User: How does this antibody Fv sit on its target, an HTH arsR-type domain-containing protein from Bacillota?

Target: MTIEYKTYAKCLKVLSDETRLEIMDLLSEGEMCACALLDQFSITQPTLSYHMKMMKDCGLVDSRKDGIWVKYSVNHEKLDELKDFFQTMAKQSTTV

Starting design: VH: QVQLQQSGPRLVRPSQTLSLTCAISGDSISTRVNIWSWIRQSPSRGLEWLGRTLYRSSWRNEYAVSVKSRITVNPDTSRNQFTLQLNSVTPEDTALYYCARFKLGDRVAGFDYWGQGTLVTVSS VL: QSALTQPASVSGSPGQSITISCTGTSSVGVDIDSVTWYQQHPDKAPKVLLYYVSTRASGVSSRFSGSKSGNTASLTISGLQAEDQADYHCSSRGSSGIRVFGGGTKLTVL

Expert: All structures and effects on binding here are computed, not measured. HC and LC mark the antibody's heavy and light chains, each numbered sequentially; unprefixed residues are the target's.

The Fv meets an acidic, largely helical surface. LC R93 and LC R99 form salt bridges with D39, while HC I35, HC F102 and HC L104 pack around it. HC R32 pairs with D25 and E29, HC R56 with E22, and LC Y52 rests against C35 and W69. This design is our first baseline.

User: Does HC R56S strengthen or weaken the complex?

Expert: Neither, by prediction, so the baseline stays. Serine gives up the E22 salt bridge and packing against L26 and F41, but hydrogen-bonds to E22. New contacts, including HC R107 with D66, may compensate.

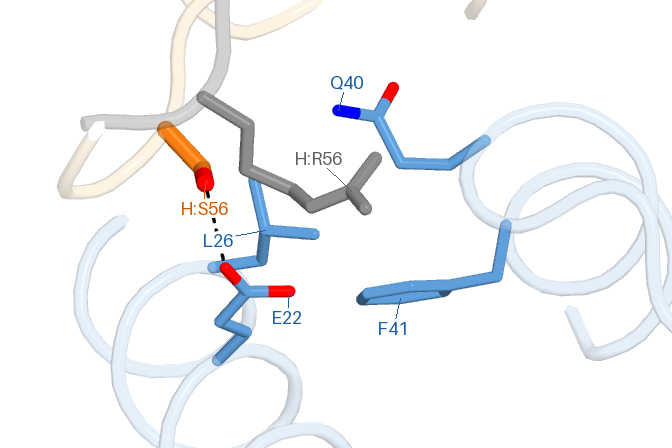
HC R56S, old side chain gray and new orange, with target residues E22, L26, Q40 and F41 in blue. Throughout, dashed lines are the polar contacts of just the one model drawn; only those that persist from model to model count as bonds in the text.

User: With LC Y52F and LC R99N, would the antibody hold on more firmly?

Expert: No, less firmly in the prediction. The changes remove a hydroxyl from the ring beside W69 and a charge paired with D39. No reliable pose emerges, and their effects cannot be separated.

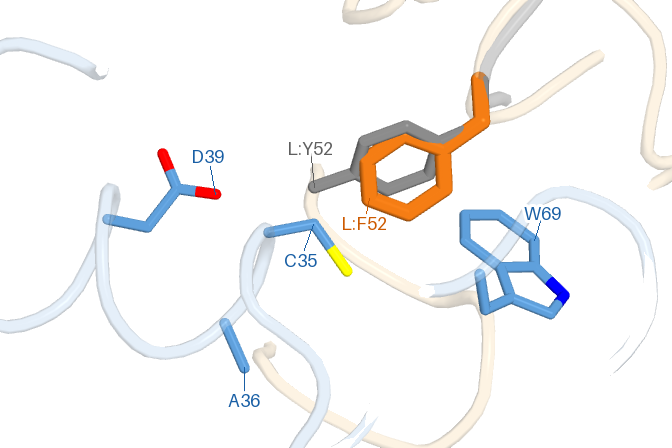
LC Y52F, overlaid on the earlier pose, with C35, A36, D39 and W69.

User: Is the antibody worse than the baseline after LC R93H?

Expert: Yes, it is predicted to bind worse. Arginine lies against L38 and pairs with D39. Shorter, mostly neutral histidine probably cannot replace that salt bridge, though the new pose is uncertain.

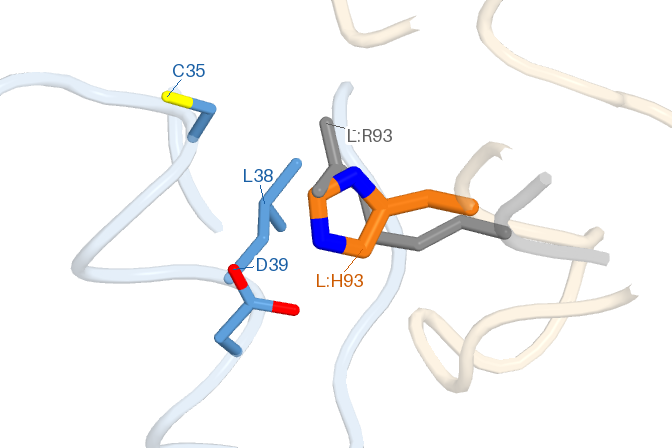
LC R93H with C35, L38 and D39.

User: Do HC F102L and LC R99K damage the interface?

Expert: Yes, predicted binding suffers. Lysine keeps the D39 salt bridge, but leucine loses the ring's packing there, and HC R56 loses its bridge to E22. Conserving charge is not enough in this pair.

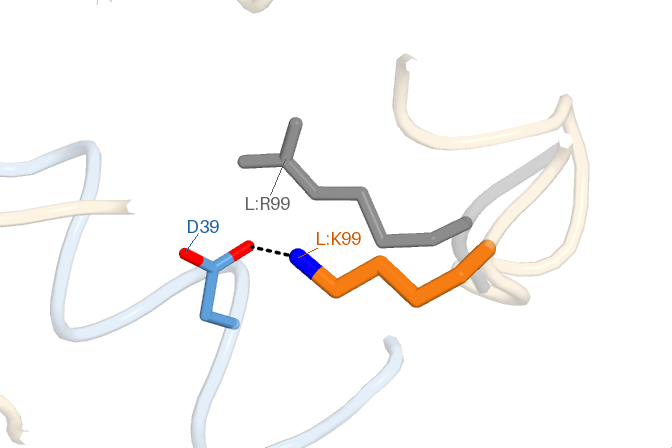
LC R99K with D39.

User: Does LC R99V outperform the baseline?

Expert: No, it is predicted to underperform by a wide margin. The pose is unresolved, but valine cannot form arginine's salt bridge with D39, suggesting that this carboxylate needs its positive partner.

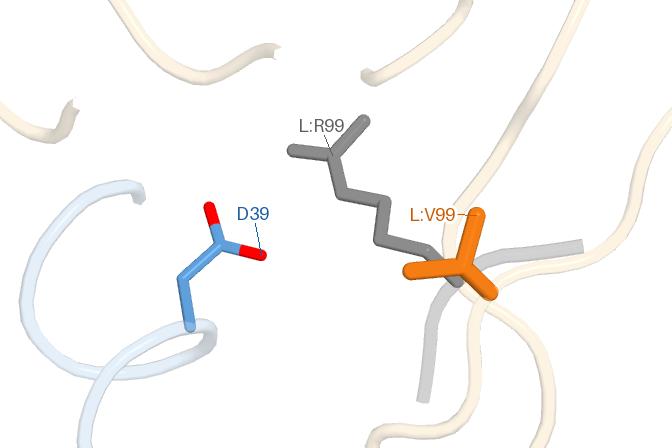
LC R99V, overlaid on the earlier pose, with D39.

User: Is the complex stronger or weaker with HC V108P?

Expert: Stronger, as modelled, and this becomes the baseline. Valine has no consistent contact, whereas proline nestles against C35 and W69. HC G105 also gains a backbone hydrogen bond with C33, while HC V33 trades its Q40 bond for packing against E29. Proline's rigid ring may both supply nonpolar surface and shape CDR-H3 to fit.

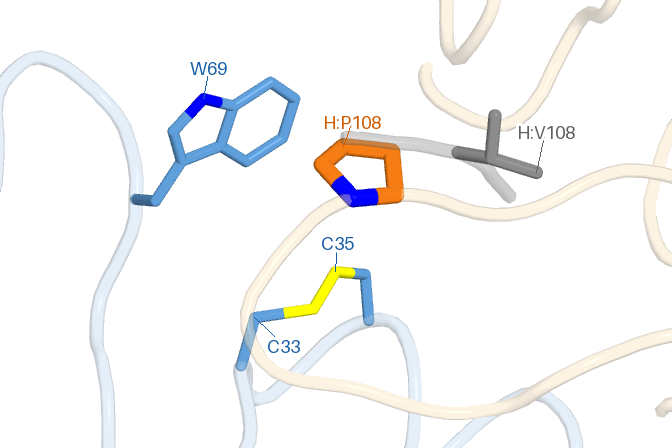
HC V108P with C33, C35 and W69, the old binder overlaid on the new pose.

User: Would HC L104Y with LC V53G give a firmer hold?

Expert: No, a looser one is predicted. Tyrosine keeps leucine's A36 and Q40 contacts and adds a hydrogen bond to Q40, but HC V33 loses E29 and M32. LC position 53 makes no lasting contact either way. The ring's bulk or glycine's flexibility could be responsible.

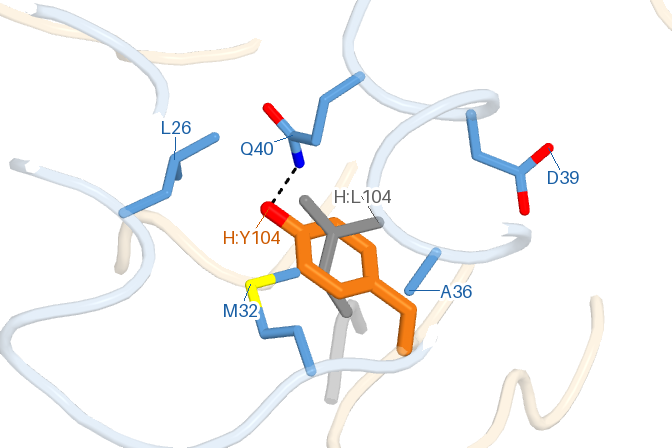
HC L104Y with L26, M32, A36, D39 and Q40.

User: Is binding worse after HC R32K and HC R107K?

Expert: No, it is predicted to be about the same, and neither is kept. HC K32 still bridges D25 and E29, so either positive side chain seems to serve. HC position 107 only grazes C33 and C35, before and after.

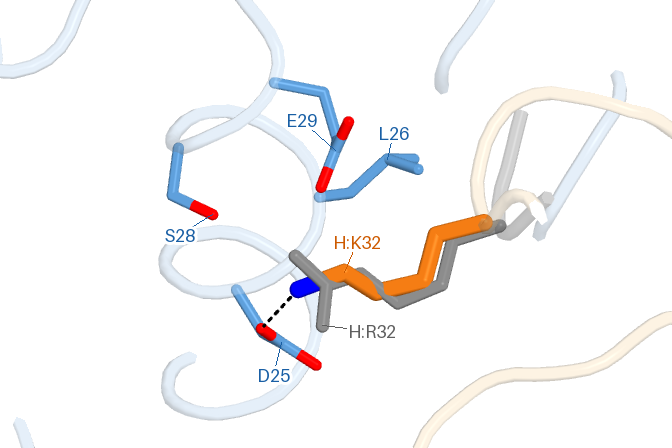
HC R32K with D25, L26, S28 and E29.

User: Can you tell whether HC A109S harms the interface?

Expert: Binding is expected to hold, and the baseline stays. Both small residues only brush D39, so the hydroxyl appears to add little.

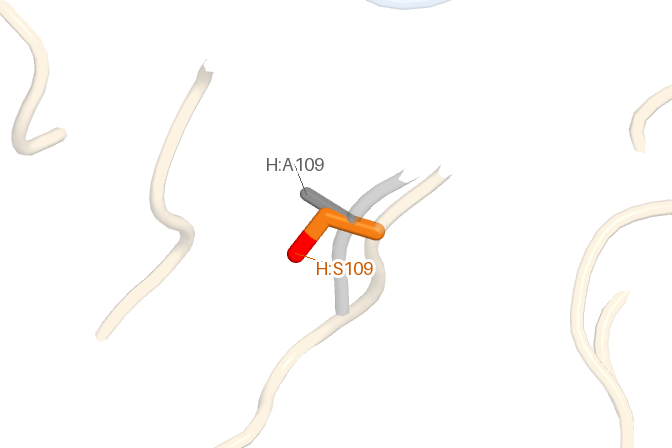
HC A109S, with no target residue close enough to draw.

User: Does LC Y52T beat the baseline?

Expert: No, it falls short in the prediction. Tyrosine covers C35 and W69 and hydrogen-bonds to D39. Threonine scarcely reaches W69; it also has a hydroxyl, but probably lacks the length for either job.

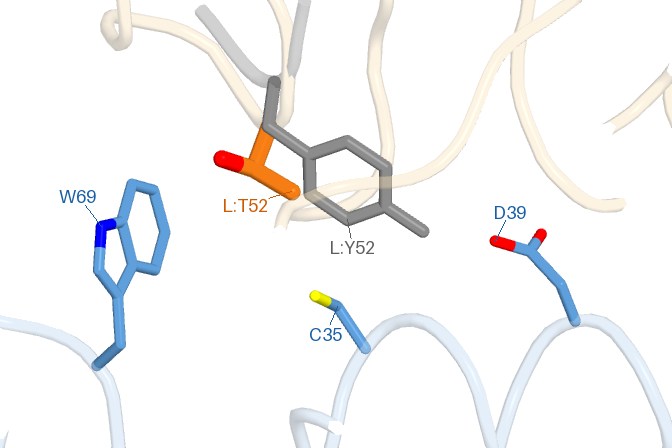
LC Y52T with C35, D39 and W69.

User: Do HC R32N and HC D106I strengthen or weaken the complex?

Expert: They are predicted to weaken it greatly. Neutral replacements cannot keep arginine's salt bridges to D25 and E29, or aspartate's to K71. With no dependable pose and both changed together, the cost cannot be apportioned.

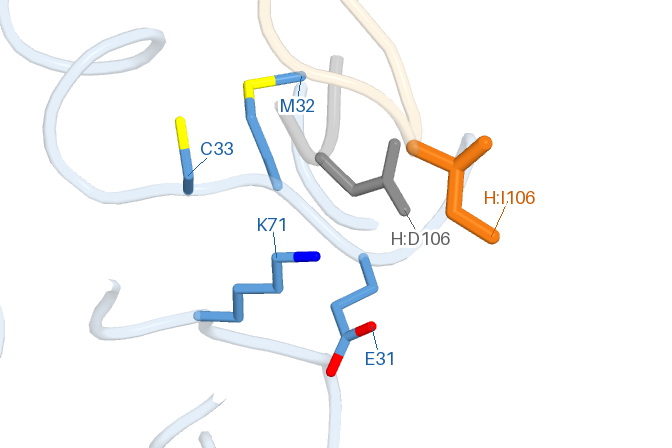
HC D106I with E31, M32, C33 and K71.

User: Would the grip be firmer with HC R32Y and HC G105W?

Expert: No, the modelled grip is weaker. Tyrosine lies against L26 and E29 without salt bridges. Tryptophan hardly meets M32, and glycine's backbone bond to C33 disappears, as does HC P108's contact with W69. Lost charge and a disturbed loop may both matter.

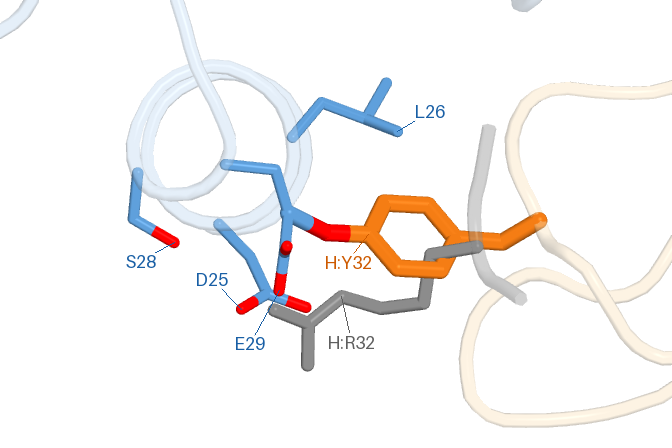
HC R32Y with D25, L26, S28 and E29.

User: Does HC F102N make a worse binder?

Expert: Yes, by prediction. Asparagine loses phenylalanine's packing against D39, and HC P108 shifts from W69 toward C33 and A36. Leucine also loses the D39 contact in an earlier step, so the ring's size and shape probably count.

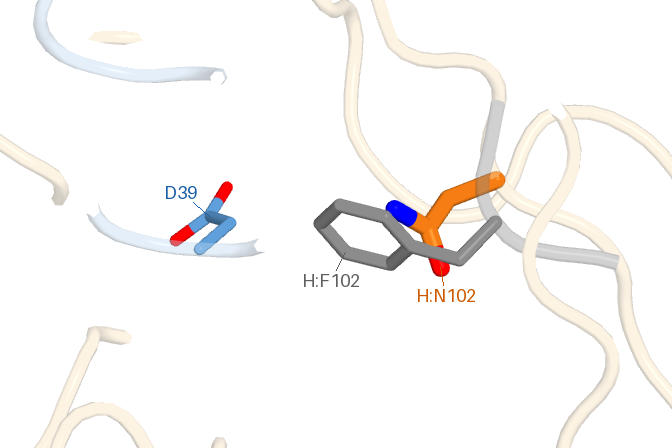
HC F102N with D39.

User: Is the interface damaged by HC R32F with LC R99T?

Expert: Yes, binding is expected to suffer. Phenylalanine touches D25, L26 and E29 but offers no charge, and threonine loses hold of D39. The added packing apparently cannot offset losing salt bridges at both sites.

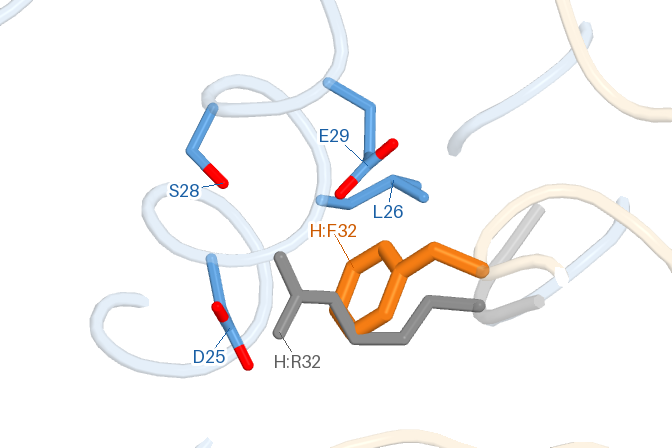
HC R32F with D25, L26, S28 and E29.

User: Does HC T31R with HC R32K outperform the baseline?

Expert: Yes, it is predicted to, and both changes carry forward. HC R31 pairs with E29, where threonine has no stable contact, while HC K32 keeps the bridge to D25 only. Giving each carboxylate its own partner may beat sharing one arginine, though neither change is tested alone.

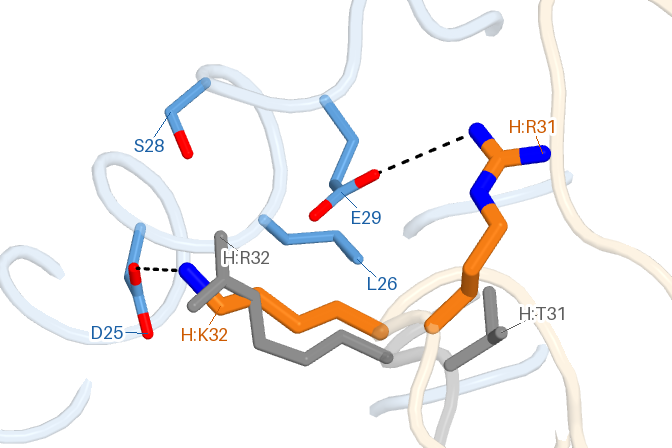
HC T31R and HC R32K with D25, L26, S28 and E29.

User: Does HC L54F make the complex stronger or weaker?

Expert: Stronger in the prediction, so it joins the baseline. Both leucine and phenylalanine merely skim Q40, and the contacts do not explain the gain.

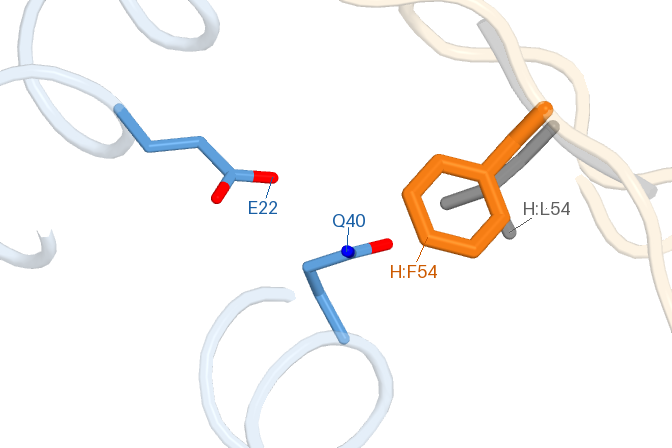
HC L54F with E22 and Q40.

User: Would HC K32S hold the target more firmly?

Expert: No, far less firmly, as computed. Serine hydrogen-bonds to E29 but loses lysine's packing and its D25 salt bridge. A long, positive side chain seems important here even with HC R31 next door.

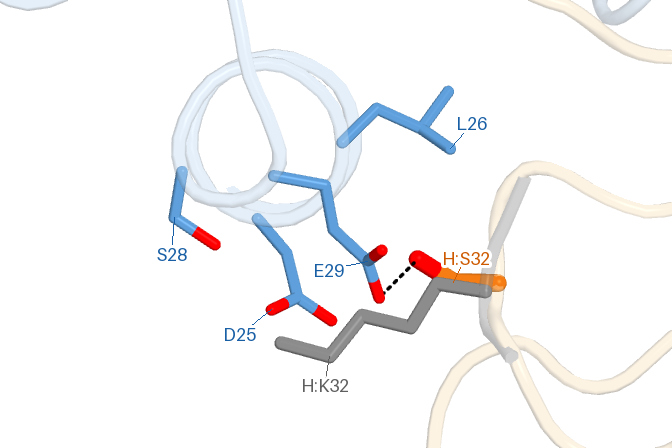
HC K32S with D25, L26, S28 and E29.

User: Is the antibody worse after HC F54D and HC A109D?

Expert: Yes, predicted binding is much worse. HC D54 still just skims Q40, HC D109 loses alanine's faint contact with D39, and HC R56 parts from E22. Repulsion from the acidic surface is plausible for either aspartate.

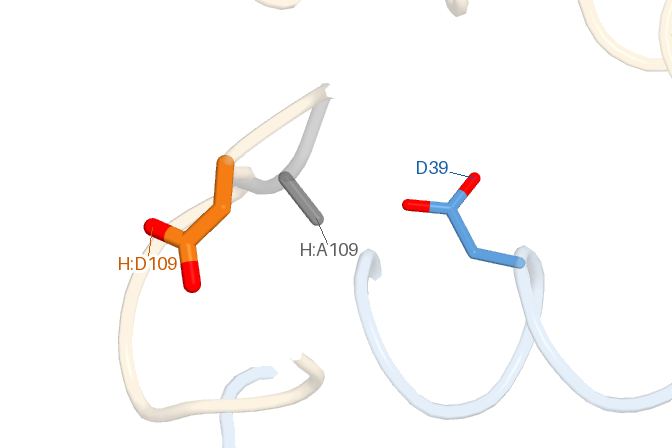
HC A109D with D39.

User: Which design ranks highest overall?

Expert: The one carrying HC T31R, HC R32K, HC L54F and HC V108P. It is predicted to bind far better than the start, with moderate confidence in its interface.

Its sequence: VH: QVQLQQSGPRLVRPSQTLSLTCAISGDSISRKVNIWSWIRQSPSRGLEWLGRTFYRSSWRNEYAVSVKSRITVNPDTSRNQFTLQLNSVTPEDTALYYCARFKLGDRPAGFDYWGQGTLVTVSS VL: QSALTQPASVSGSPGQSITISCTGTSSVGVDIDSVTWYQQHPDKAPKVLLYYVSTRASGVSSRFSGSKSGNTASLTISGLQAEDQADYHCSSRGSSGIRVFGGGTKLTVL

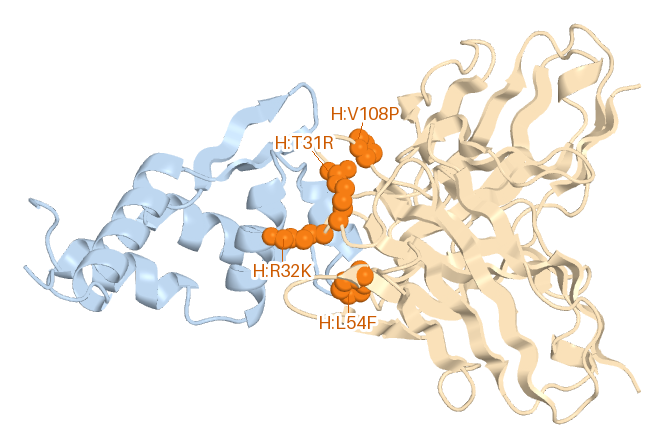
The whole final complex, target pale blue and binder pale orange, with side chains that differ from the start as orange spheres.

User: What does this target want from a binder?

Expert: The predictions favor long, positive side chains facing its carboxylates: arginines at LC 93 and LC 99 for D39, and arginine at HC 31 with lysine at HC 32 for E29 and D25. Not every salt bridge is equally valuable, since the starting design tolerates losing the one from HC R56.

They also favor rings: LC Y52 and HC P108 against C35 and W69, HC F102 against D39 and, for unclear reasons, HC F54. The best design keeps leucine at HC 104 and glycine at HC 105, where CDR-H3 runs close enough to bond with the backbone of C33.

They argue against short, neutral replacements at HC 32 or LC 99, and against shrinking LC Y52 or HC F102. Extra bulk at HC 104 or HC 105 and new negative charges near the acidic surface also look unfavorable, though that evidence comes only from paired changes.